Side-chain edits in a minibinder against a Caballeronia Fis family regulator

A phenylalanine near the end of the target's chain stood out at this site, with four aliphatic side chains of the starting binder gathered around it. The target was a Fis family transcriptional regulator from Caballeronia, and the binder a three-helix protein of 63 residues. Every structure and binding effect described here was computed, and none was measured.

Target sequence: MPRHDADTVILQCRLALEVMRQGGASRTEAQCIAHAVLLTRLLSEVGHGLLDPDIIREAEEGMLAMLDAGAQTGEWRLSEARLPGLMAIVNEHDRQLREVRLADIIACNERLERFIAATTQAPDSKAA

Starting binder: VSPLERRFRRRFRERLPDLPEDVVRRLARASADLIEGADATDTVVDFVVVVVYDNASNAVRQR

This is the structural model for those sequences.
């Protein structure tokens, strides 16, 4: 990925984490981090990951808990216990965006975007 | 249908019991296609289910 574009994406992720740590984050910050966690997992699964799978799993647990809490309270807050794992994910994502071939990043992102499209528009809301 | 897709169907029915069966099948297929590469843990399955629910709820509110 071009270095300027990678820097922009990673700055957004790091800022979203800080807002969630301080409180007052919106769904937008939570979705930014959830997207990064999923894309990091996809790139790791195809052989581009350096993180311990247990660290990835713990980050996914933290995201699950945070998304559930945000839906109930309207505040997407990240506990201090979850911060180190999510920082490790953001640092791995930073490395992947800089070191992985752009074509591989695009392929994984398109896979993720197809999943998002299928799961936001697959159910007819009138049929549900 | 793959073992992973069957796991997703079960979890969608458990967490979202009002979904029509054809919707459950489509969501489970899309979710399994996303993470089909490996030994998916229960954690990643539950994370993906919650992401799907959040995406669907947000889309309804945004329209």
């Amino acid at each position: 990925m071009p270095r300027h574009d990678a820097d922009t994406v990673i700055l957004q992720c790091r800022l979203a984490l800080e807002v969630m740590r301080q409180g007052g984050a919106s769904r937008t910050e939570a979705q930014c981090i959830a997207h990064a966690v999923l894309l990091t997992r996809l790139l790791s699964e195809v052989g581009h990951g350096l993180l311990d799978p247990d660290i990835i799993r713990e980050a996914e647990e933290g995201m699950l808990a945070m998304l559930d809490a945000g839906a109930q309270t309207g505040e997407w807050r990240l506990s201090e216990a979850r911060l180190p794992g999510l920082m490790a994910i953001v640092n791995e994502h930073d490395r992947q965006l800089r070191e992985v071939r752009l074509a591989d990043i695009i392929a994984c992102n398109e896979r993720l975007e197809r999943f998002i499209a299928a799961t936001t528009q697959a159910p007819d809301s009138k049929a549900a | 249908v793959s073992p992973l897709e069957r796991r997703f169907r079960r979890r969608f029915r458990e967490r979202l019991p009002d979904l029509p069966e054809d919707v459950v099948r489509r969501l489970a297929r899309a979710s399994a296609d996303l993470i089909e590469g490996a030994d998916a843990t229960d954690t990643v399955v539950d994370f993906v289910v919650v992401v799907v629910y959040d995406n669907a709820s947000n889309a309804v509110r945004q329209r």

That phenylalanine, target F115, met binder L34 from helix 2 and V48, V51 and V52 from helix 3, which supplied most of the interface. Each mutant was made from the running best and compared with it.

The first mutant was A56W, in helix 3, where alanine only grazed target T119. With tryptophan in place, the binder was predicted to bind far better, and the edit was kept. W56 lay against target A122 and P123 and formed a main-chain hydrogen bond with T119. The large ring probably reached a loop that a methyl group could not.

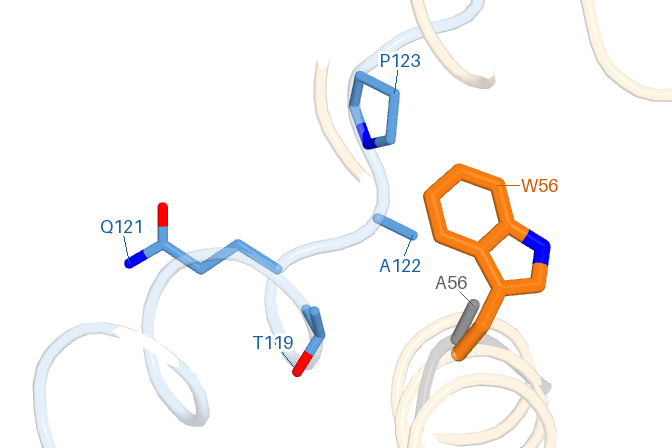
A56W, with the old side chain in gray, the new one in orange, and target T119, Q121, A122 and P123 in blue. These views use one predicted model apiece and draw its polar contacts as dashes; only those that persist from model to model count as bonds in the text.

F47Y added a hydroxyl to a helix 3 ring seated among target A34, V37, L38, E60 and M63. The bottom line was poorer predicted binding, so F47 stayed. Tyrosine kept those neighbors and hydrogen-bonded to the A34 backbone, but binder D46 and D54 lost their hold on target L64 and L67. The bond may not have repaid the cost of burying a polar group.

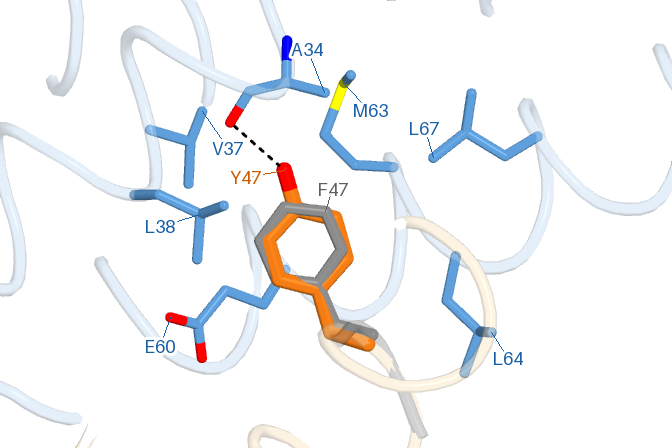
F47Y among target A34, V37, L38, E60 and M63.

Next came D54E, lengthening a helix 3 acid that made a salt bridge and a backbone hydrogen bond with target R27 and touched L67. It hardly changed modelled binding and was set aside. Of those contacts glutamate retained only the salt bridge, which suggests that charge mattered more than exact fit.

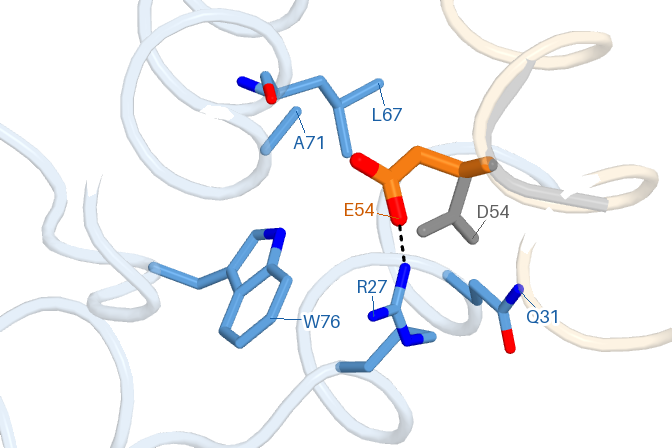
D54E with target R27, Q31 and L67.

V44E replaced a helix 3 valine resting on target R41 and E60. It rendered the binder far less potent in the prediction and was dropped. The valine's packing was gone and the new carboxylate sat close to target E60, making repulsion the likely cause.

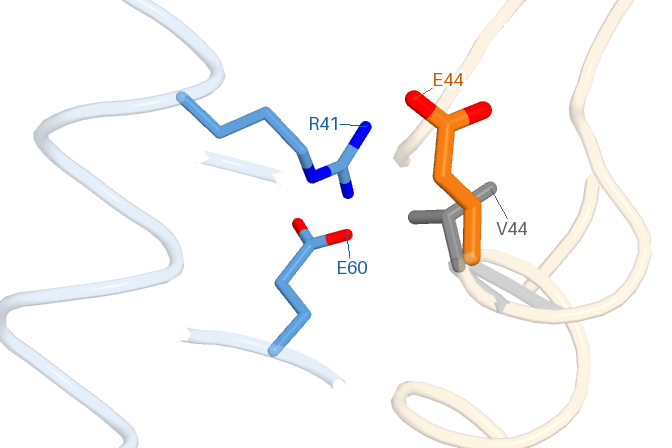
V44E with target R41 and E60.

V44L changed the same valine, again starting from its contacts with target R41 and E60. The computed verdict was an improved binder, and A56W+V44L became the running best. Leucine leaned on target R41 alone, while binder F47 gained target L64. An uncharged, longer side chain may have suited the aliphatic stem of the arginine.

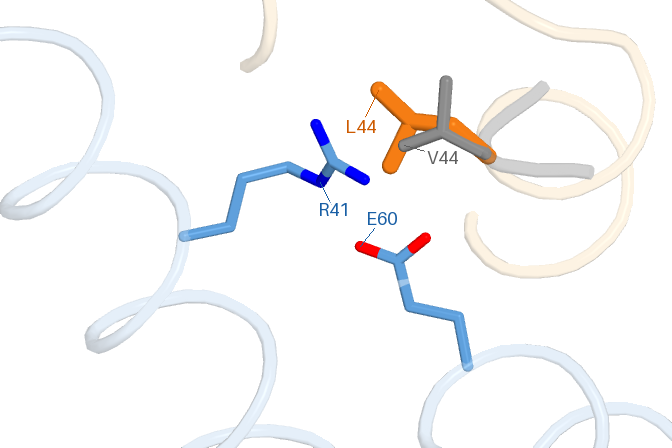
V44L with target R41 and E60.

In helix 2, R26K exchanged an arginine that just brushed target A118 and Q121. Predicted affinity stood about level with the running best, and the edit was not kept. Lysine settled against target A118, and binder W56 added packing on target T119 and T120, but one long cation apparently served much like another.

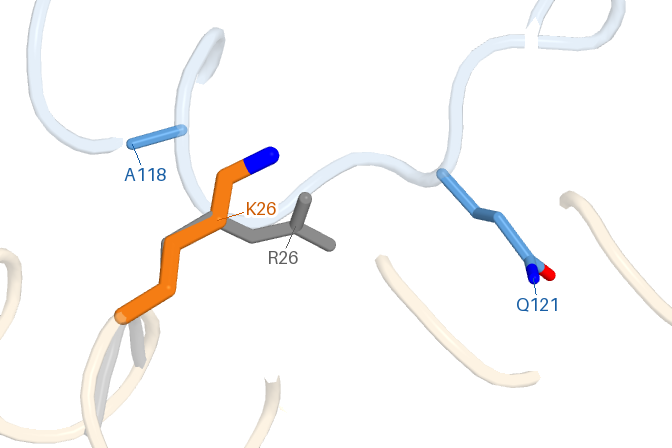
R26K with target A118 and Q121.

V52A trimmed a helix 3 side chain lying against target F115 and T119. With alanine there, the binder was expected to bind better, and the edit was carried forward. A52 still touched both residues, although binder Y53 lost target A71. The contacts do not explain the gain, though a smaller group may have let the helices sit together more easily.

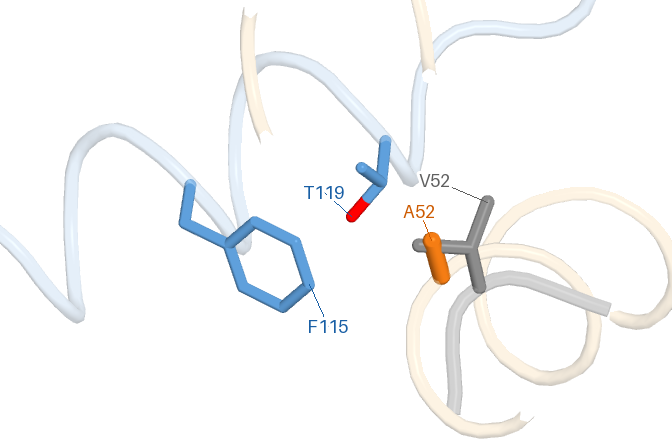
V52A with target F115 and T119.

One turn away, V48R put arginine in place of another valine touching target F115. The result was far poorer predicted binding, and valine stayed. The mutant could not be placed reliably on the target, so its contacts are unknown. Presumably a long, charged side chain did not fit this hydrophobic patch.

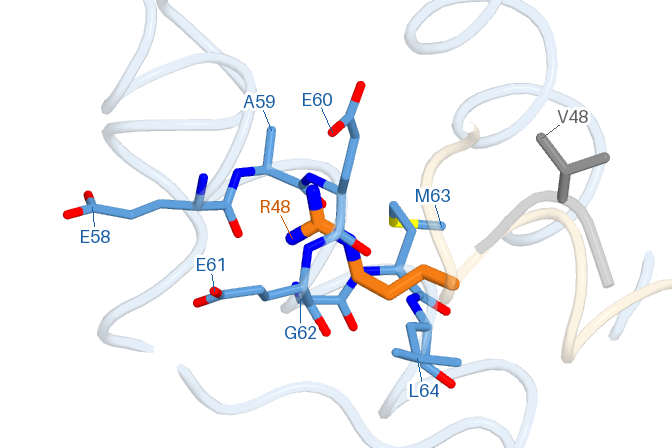
V48R laid onto the earlier design's pose, with target residues E58 through L64.

Then there was R15Q, at the helix 1 arginine paired with target D68. It left computed binding about the same and was not adopted. Glutamine found no steady partner, so the salt bridge had probably contributed little, as is common for ion pairs exposed to water.

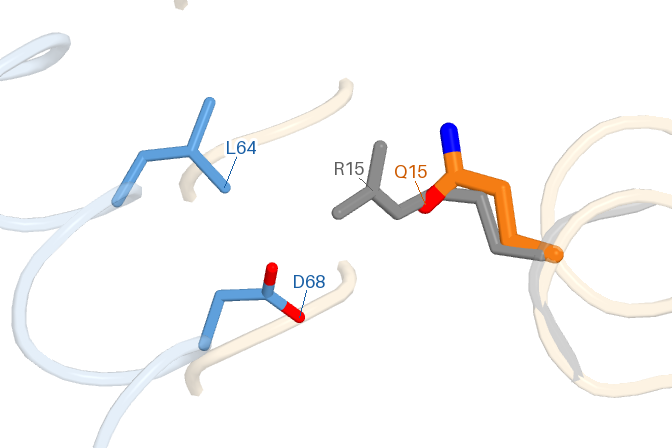
R15Q with target L64 and D68.

W56T replaced the tryptophan, whose contact in the running best was by then its main-chain hydrogen bond with target T119. The edit made the binder less potent in the model, and W56 remained. Threonine kept that bond and added another to the T119 backbone, so the contacts do not account for the loss. Since alanine had also done worse than tryptophan, bulk seemed to be what counted.

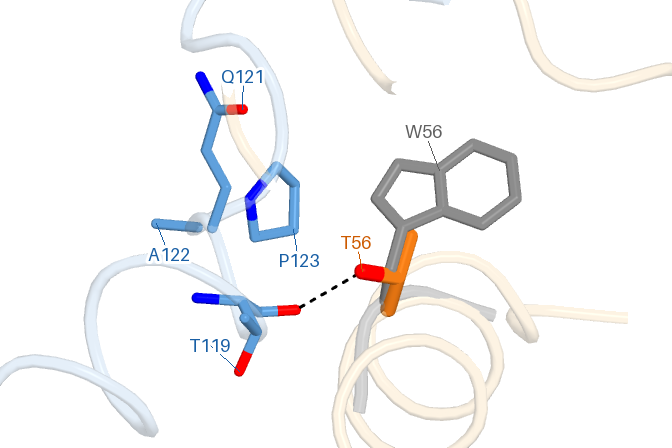
W56T with target T119, Q121, A122 and P123.

R26A cut back the helix 2 arginine, now hydrogen-bonded to the backbone of target Q121. The verdict was a predicted improvement, and the edit joined the running best. Alanine only skimmed target A122 and P123, but binder P20, D22 and W56 gained packing on target S125, P123 and A122 respectively, while W56 lost its bond to T119. Removing a long cation, which lysine had not done, may have let the target's tail draw closer.

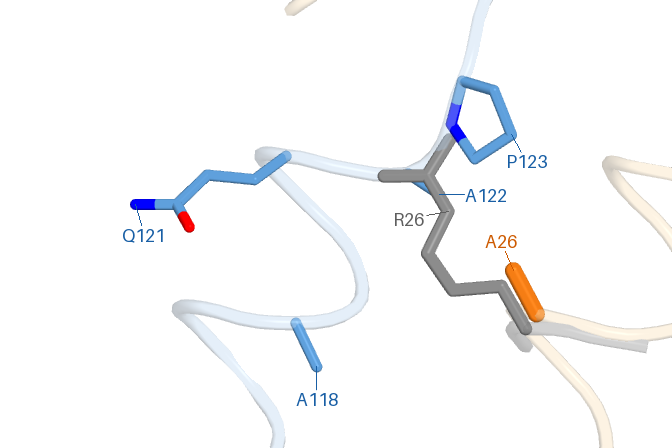
R26A with target A118, Q121, A122 and P123.

R63T changed the binder's terminal residue, which hydrogen-bonded to the backbone of target T120 and A122. Modelled affinity fell below that of the running best, so arginine stayed. Threonine made no lasting contact, although binder W56 regained its bond to target T119. It was probably too short to reach the carbonyls that arginine had held.

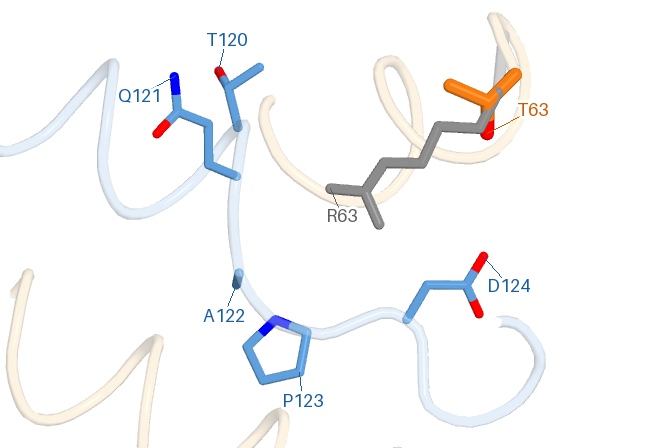
R63T with target residues T120 through D124.

N58E placed an acid on helix 3 where asparagine rested against target R27. With it in place, the binder was predicted to bind about as well as before, and N58 was retained. Glutamate formed a salt bridge with target R27, and binder R61 no longer sat near that like charge. The cost of shedding water may have cancelled the benefit.

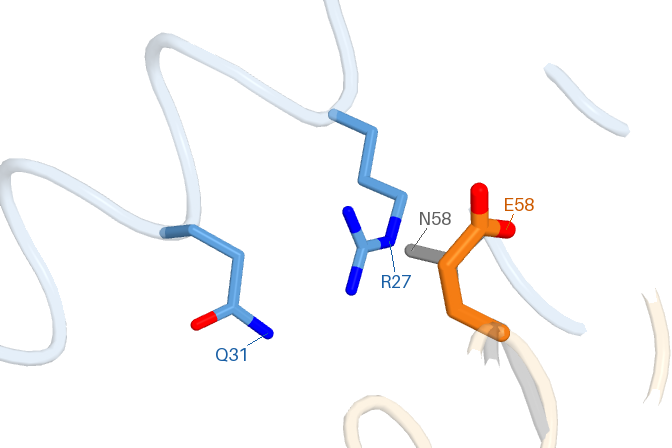
N58E with target R27 and Q31.

A59T enlarged a helix 3 alanine in contact with target T120. It came down to poorer computed binding, and the edit was dropped. Threonine still touched T120, but binder D22, V60 and R63 lost contacts with target P123, D124 and T120 respectively. The branched side chain likely nudged the target's tail away.

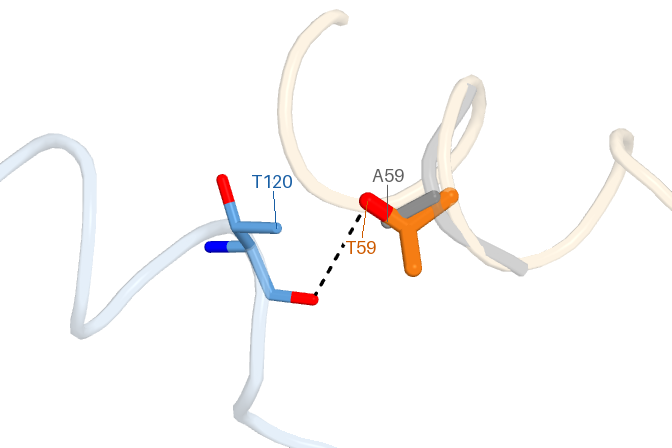
A59T with target T120.

N58D brought a shorter acid to the position where asparagine met target R27. It made no real difference to predicted binding and was not kept. Aspartate made a salt bridge with target R27 and a hydrogen bond with Q31. As with glutamate, the new polar contacts seemed only to replace those with water.

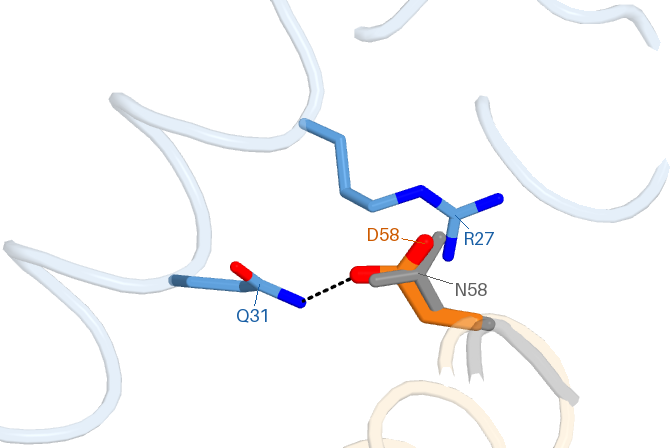
N58D with target R27 and Q31.

A52I put a larger, branched residue where alanine met target F115 and T119. It rendered the binder far less potent in the calculation, and alanine stayed. Isoleucine touched the same pair, but contacts shifted elsewhere: binder F47, Y53 and N55 gained partners, while P20 and D22 lost packing on the target's tail and L34 lost target L38. With alanine ahead of valine and isoleucine far behind alanine, crowding was the likely reason.

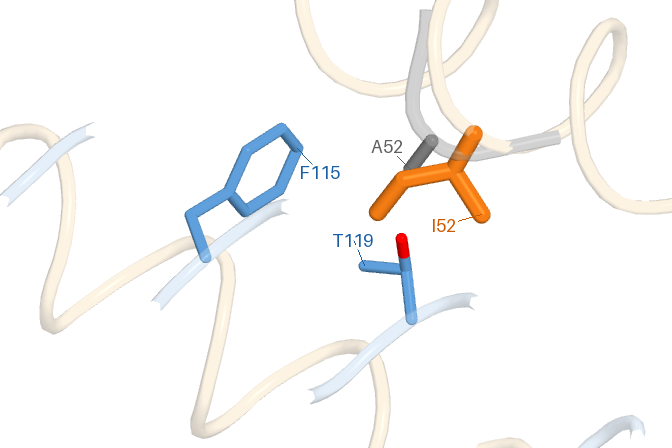
A52I with target F115 and T119.

The best design overall was R26A+V44L+V52A+A56W. It was predicted to bind far better than the start, and its interface was modelled with confidence.

Final binder: VSPLERRFRRRFRERLPDLPEDVVRALARASADLIEGADATDTLVDFVVVVAYDNWSNAVRQR

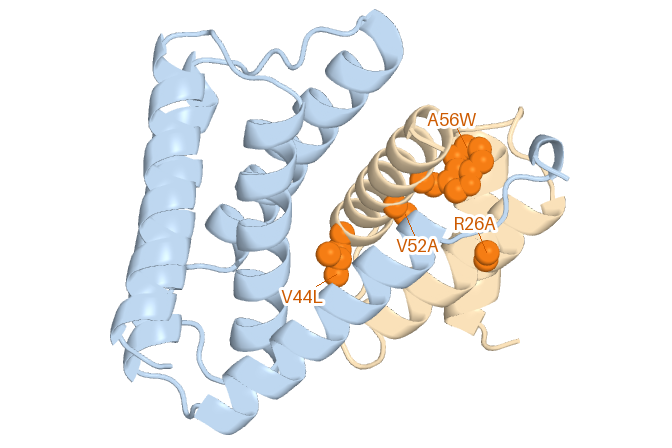
The final complex, with the target in pale blue, the binder in pale orange, and the side chains that differ from the start as orange spheres.

For this target, the predictions favor a hydrophobic face on binder helix 3, supported by L34. Phenylalanine at binder position 47 sits by target V37, L38 and M63, and valines at 48 and 51 cover target F115. They favor leucine at binder position 44, alanine at 52 and 59 where the helices meet, and a small residue at 26. The target's tail is best met by a large ring at 56 and an arginine at 63.

The polar swaps tried at binder positions 15, 54 and 58 made little predicted difference, even when a salt bridge came or went. What the predictions advise against is an acid at 44 beside target E60, arginine at 48, a hydroxyl on the ring at 47, branched bulk at 52 or 59, and shortening the side chain at 56 or 63.